The binder covers a largely helical surface on a LysR family transcriptional regulator from Bacillales, where nonpolar side chains lie among charged ones and loop residues complete the patch. The binder is an antibody Fv, and numbering runs sequentially along each chain shown. All structures and changes in binding here are computed, not measured.

The target, possibly one domain of the protein: MEIKWLKTFIIAASYENFRQASEDLFLTQPAVSKHIQRLQQELGAELFKKKGKHIALTEAGRFFLPHAQKMVRAYEEGVGNFKLWKQGYNRKLTISES

The starting design and first running best: VH: QVQLVQSGAEVKKPGSSVKVSCKASGGSSSIYIMSWVRQAPGQGLEWMGGILLFIGATNYAQKFQGRVTITADESTSTAYMELSSLRSEDTAVYYCARRVLLSGINGLDYWGRGTLVTVSS VL: DIQMTQSPSTLSASVGDRVTITCRASEGIDDNLAWYQQKPGKAPKLLIYKDSKLASGVPSRFSGSRSGTEFTLTISSLQPDDFATYYCQQQYDSPITFGGGTKVEIK

Binder residues are marked heavy-chain or light-chain; all others belong to the target.

What happens with heavy-chain I33L and L101F? The isoleucine rests against D24 and F26, the leucine against I11 and D24. Predicted binding is weaker. The candidate cannot be placed reliably, and either change of shape could be responsible.

How do heavy-chain R99W and light-chain D93N fare? The arginine forms a salt bridge with D24, while the aspartate pairs with R19 and lies near the like-charged E23. The calculation strongly disfavors this candidate and finds no dependable binding arrangement. Neither new side chain is charged, so lost salt bridges are a plausible cause.

What does heavy-chain F54L do? This CDR-H2 phenylalanine lies against K7, I11 and V72, with a backbone hydrogen bond to K7. Predicted binding is much weaker. The new contacts are uncertain, but leucine probably cannot cover the nonpolar surface that the broad ring spans.

What about heavy-chain I55L with R99K? The isoleucine contacts K7 and L25, and the arginine pairs with D24. This candidate is predicted to bind far worse, with no settled position. Lysine keeps the charge but may lack the reach or hydrogen-bonding geometry of arginine, although neither replacement is isolated here.

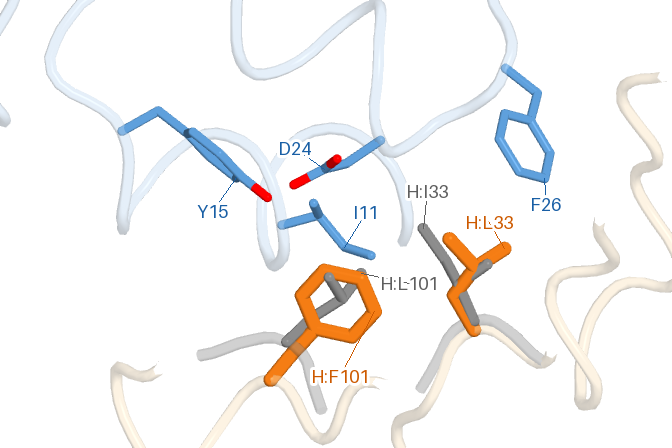
Heavy-chain L101F and I33L near I11, Y15, D24 and F26, with old side chains gray, new ones orange and target residues blue. Dashes in these pictures mark polar contacts in a single prediction; the discussion ignores those that don't recur across predictions.



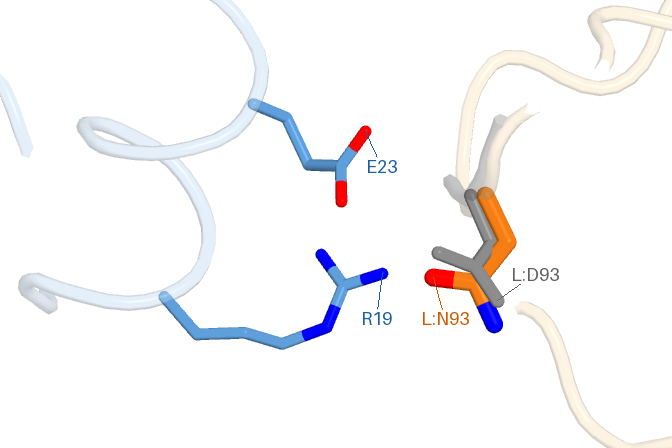
Light-chain D93N beside R19 and E23.



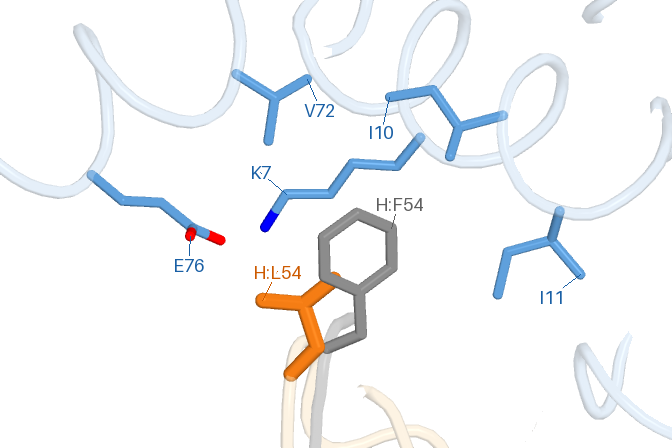
Heavy-chain F54L with K7, I11 and V72.



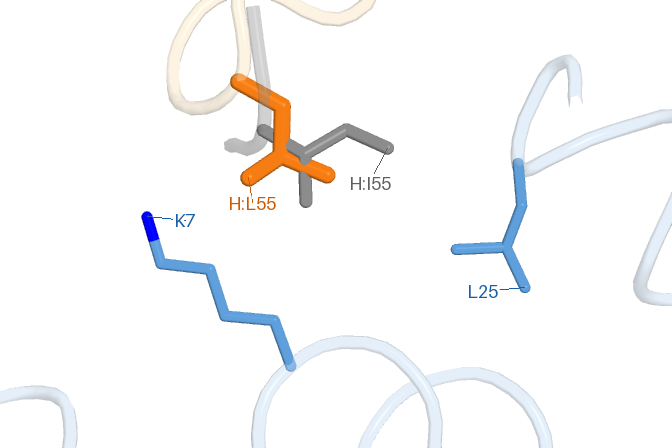
Heavy-chain I55L near K7 and L25.

What follows from heavy-chain I55L and T58W with light-chain Q91H? The isoleucine meets K7 and L25, the threonine grazes F26, and the glutamine has no consistent contact. The modelled interface improves, and all three replacements enter the running best. The leucine reaches K4 and L27 as well as K7 and L25, the tryptophan still only grazes F26, and the histidine makes a backbone hydrogen bond to Q20. Broader packing may contribute, but the gain belongs to the group.

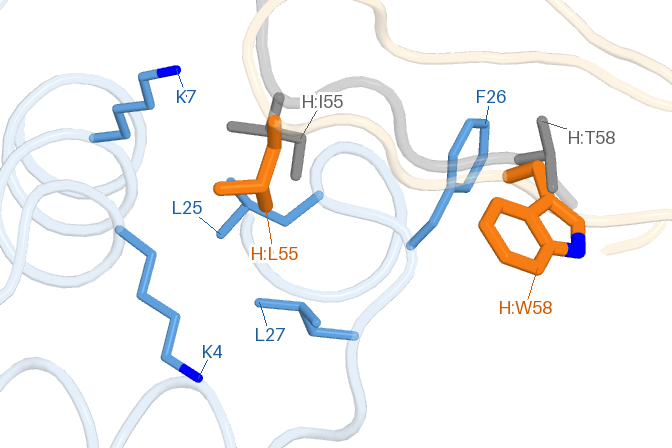
Heavy-chain I55L and T58W with K4, K7, L25, F26 and L27.

How does a candidate with heavy-chain I31K, F54L and R99S compare? The isoleucine brushes I11, the phenylalanine covers K7, I11 and V72, and the arginine pairs with D24. Predicted binding is far weaker, and no reliable complex emerges. Losing the ring is already costly alone in the starting design, and losing the salt bridge may add to that.

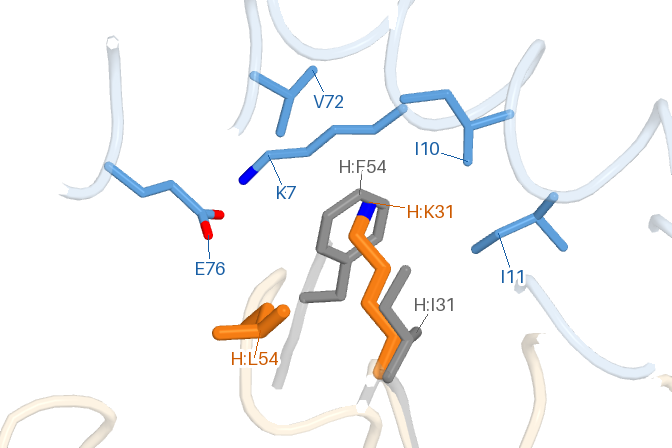
Heavy-chain F54L and I31K near K7, I10, I11 and V72.

What is the effect of light-chain D93S? In the running best, this CDR-L3 aspartate sits near E23 without a steady salt bridge to R19. The replacement is predicted to be harmless but brings no clear gain, so it is not kept. Serine skims E23, and heavy-chain L102 now meets I11. Any relief of charge repulsion seems too small to matter.

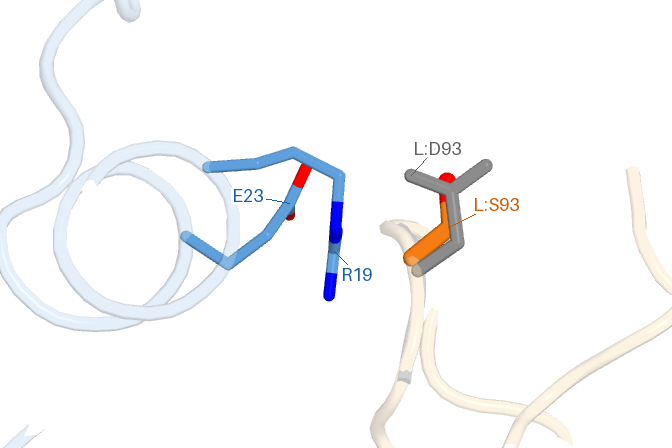
Light-chain D93S with R19 and E23.

What comes of heavy-chain L101R with light-chain Y92L? The leucine contacts I11 and D24, while the tyrosine lies along R19 and makes a backbone hydrogen bond to it. The pair is predicted to be very harmful, leaving the binder's placement uncertain. A charge may suit the surface at I11 poorly, and leucine may support R19 less well than an aromatic ring.

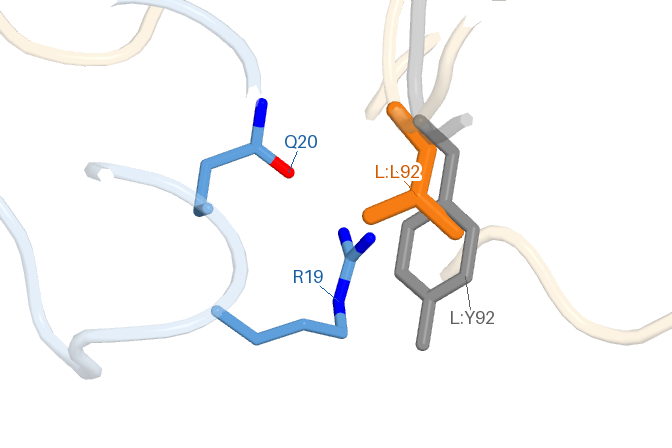
Light-chain Y92L beside R19 and Q20.

What if CDR-H2 takes heavy-chain L52Y, L55I and W58Y? The first leucine touches L25 and F26, the second touches K4, K7, L25 and L27, and the tryptophan brushes F26. The candidate is predicted to bind much worse. Tyrosine might crowd L25 and F26, but without a trustworthy structure the cause stays open.

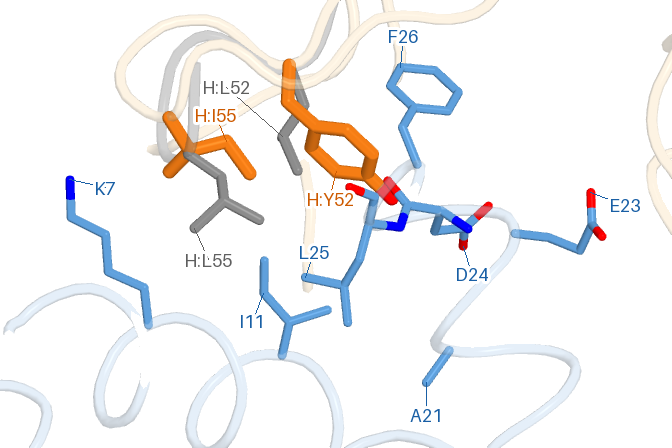
Heavy-chain L55I and L52Y near K7, D24, L25 and F26.

How do heavy-chain A57G and L101W behave alongside light-chain Y92L? The alanine rests on F26, the leucine on I11 and D24, and the tyrosine on R19. The calculation heavily disfavors the combination and yields no convincing placement. Glycine removes a packing methyl group, tryptophan adds bulk, and the ring beside R19 disappears; any of these could matter.

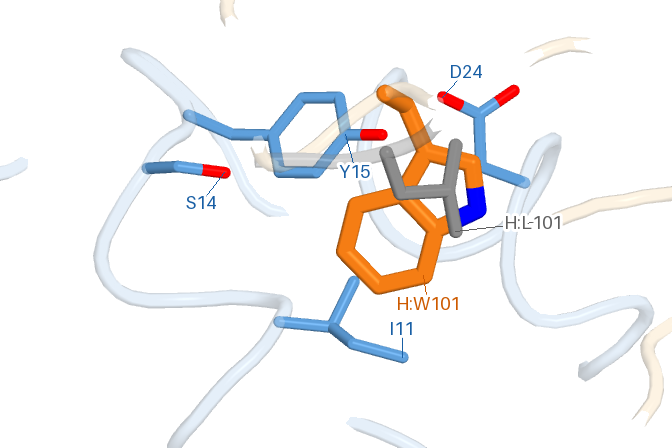
Heavy-chain L101W with I11, S14, Y15 and D24.

What happens when heavy-chain W58T restores the starting residue? The tryptophan makes only glancing contact with F26. Predicted binding is far weaker, and the complex is no longer modelled with confidence. This single replacement shows that the tryptophan matters in this background, though its contacts do not explain why. It may help shape CDR-H2.

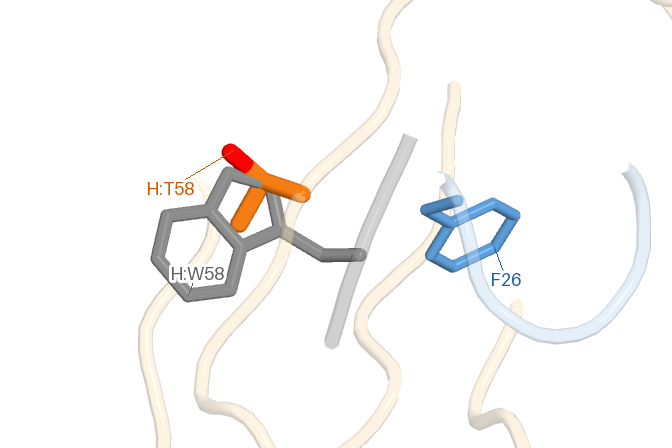
Heavy-chain W58T beside F26.

What does light-chain D93E change? The aspartate lies close to the negative charge of E23. Predicted binding is about the same, and the running best stands. Glutamate touches R19 and E23 only lightly, so its extra length apparently secures no useful pairing.

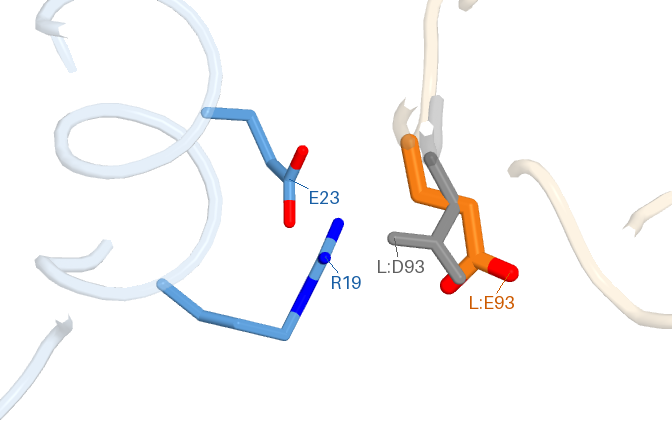
Light-chain D93E near R19 and E23.

How does heavy-chain A57T fare? The alanine sits against F26 in a target loop. Predicted binding is much stronger, and this candidate becomes the running best. Threonine keeps the F26 contact, adds L27 and forms a hydrogen bond to the backbone of L25. Its hydroxyl and methyl groups probably suit a spot where exposed backbone adjoins nonpolar side chains.

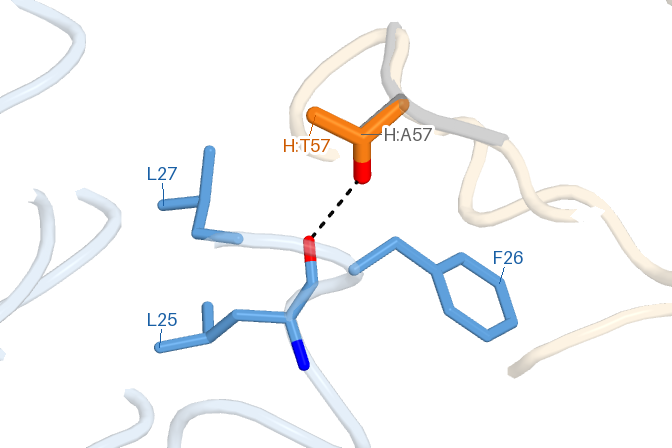
Heavy-chain A57T with L25, F26 and L27.

What about heavy-chain I51L with N59V? The isoleucine just reaches F26, while the asparagine lies against it. The modelled interface deteriorates. The new residues make much the same contacts, which leaves the result unexplained, though a subtle change in loop shape is possible.

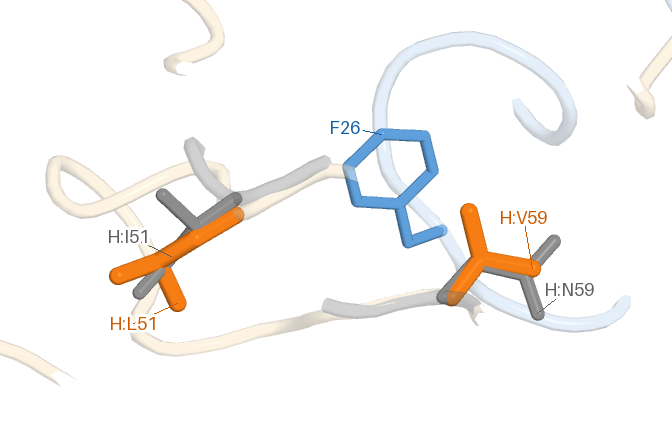
Heavy-chain N59V and I51L around F26.

What results from heavy-chain L53P with light-chain D93S? The leucine has no regular target contact, and the aspartate, still near E23, pairs with R19 in the current model. The calculation favors this candidate, and both replacements join the running best. Proline makes no steady contact either, serine grazes E23 without the salt bridge, and heavy-chain L55 loses its packing against L25. Since the serine alone is neutral in an earlier background, proline may help by stiffening CDR-H2, but it is never tested alone.

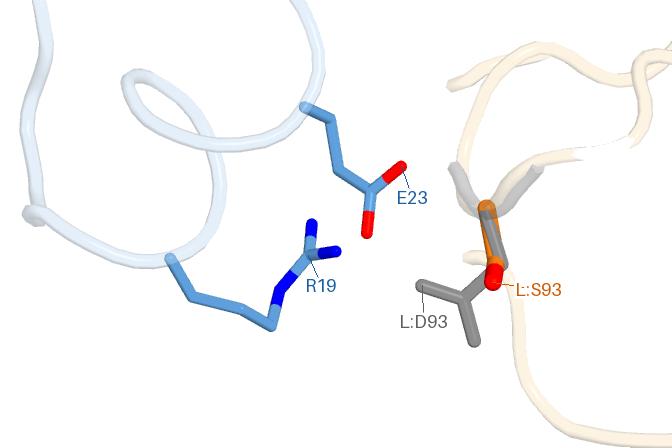
Light-chain D93S beside R19 and E23.

How do heavy-chain I31V and I51L combine with light-chain Y92K? The first isoleucine now rests on I11, the second skims F26, and the tyrosine holds R19 through packing and a backbone hydrogen bond. The candidate is predicted to bind worse. Valine and leucine preserve the old contacts, and heavy-chain L55 regains L25, but lysine loses R19 and only brushes E23. That loss is a likely contributor, perhaps because the two positive charges repel.

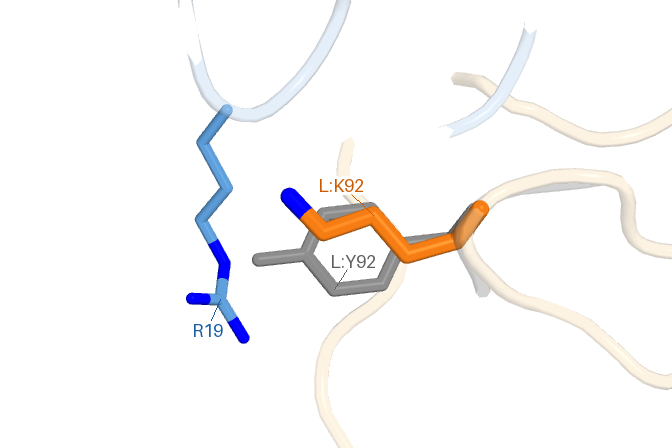
Light-chain Y92K next to R19.

What do heavy-chain I31L, L55I and L102Y do together? The isoleucine contacts I11, the first leucine meets K4, K7 and L27, and the second lightly touches I10, I11 and S14. The modelled interface deteriorates sharply. Heavy-chain L31 only grazes I10 and I11, heavy-chain I55 keeps K7 but trades K4 and L27 for L25, and the tyrosine just reaches S14. Thinner packing in several places may explain the decline.

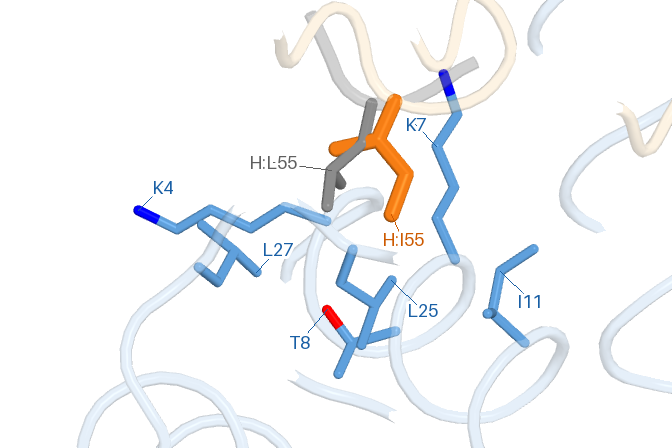
Heavy-chain L55I with K4, K7, L25 and L27.

The best design overall carries heavy-chain L53P, I55L, A57T and T58W with light-chain Q91H and D93S. It is predicted to bind far better than the start, and its interface is modelled with confidence.

Its sequence: VH: QVQLVQSGAEVKKPGSSVKVSCKASGGSSSIYIMSWVRQAPGQGLEWMGGILPFLGTWNYAQKFQGRVTITADESTSTAYMELSSLRSEDTAVYYCARRVLLSGINGLDYWGRGTLVTVSS VL: DIQMTQSPSTLSASVGDRVTITCRASEGIDDNLAWYQQKPGKAPKLLIYKDSKLASGVPSRFSGSRSGTEFTLTISSLQPDDFATYYCQQHYSSPITFGGGTKVEIK

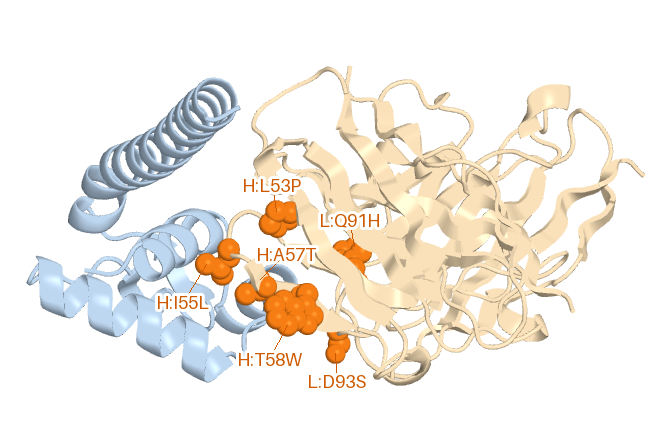
The whole final complex, with the target pale blue, the binder pale orange and side chains that differ from the start as orange spheres.

What, then, does this target want from a binder? The predictions favor a largely nonpolar CDR-H2: an aromatic ring at heavy-chain 54 against K7, I11 and V72, leucines at heavy-chain 52 and 55 along the stretch from L25 to L27, and threonine at heavy-chain 57 to hydrogen-bond with the target backbone. They also favor tryptophan at heavy-chain 58 despite its slight contact, and possibly proline at heavy-chain 53. The phenylalanine, threonine and tryptophan have the clearest support, each from a single replacement.

Around that core, the favored designs keep heavy-chain R99 paired with D24, heavy-chain I31 and L101 on I11, heavy-chain I33 and N59 on F26, light-chain Y92 along R19 and light-chain S94 hydrogen-bonded to E23. These preferences rest on grouped replacements or on contacts alone. Light-chain 93 is tolerant, accepting aspartate, glutamate or serine. The predictions argue against swapping the ring at heavy-chain 54 for leucine or the one at heavy-chain 58 for threonine and, less directly, against enlarging heavy-chain L101 or giving up heavy-chain R99 or light-chain Y92.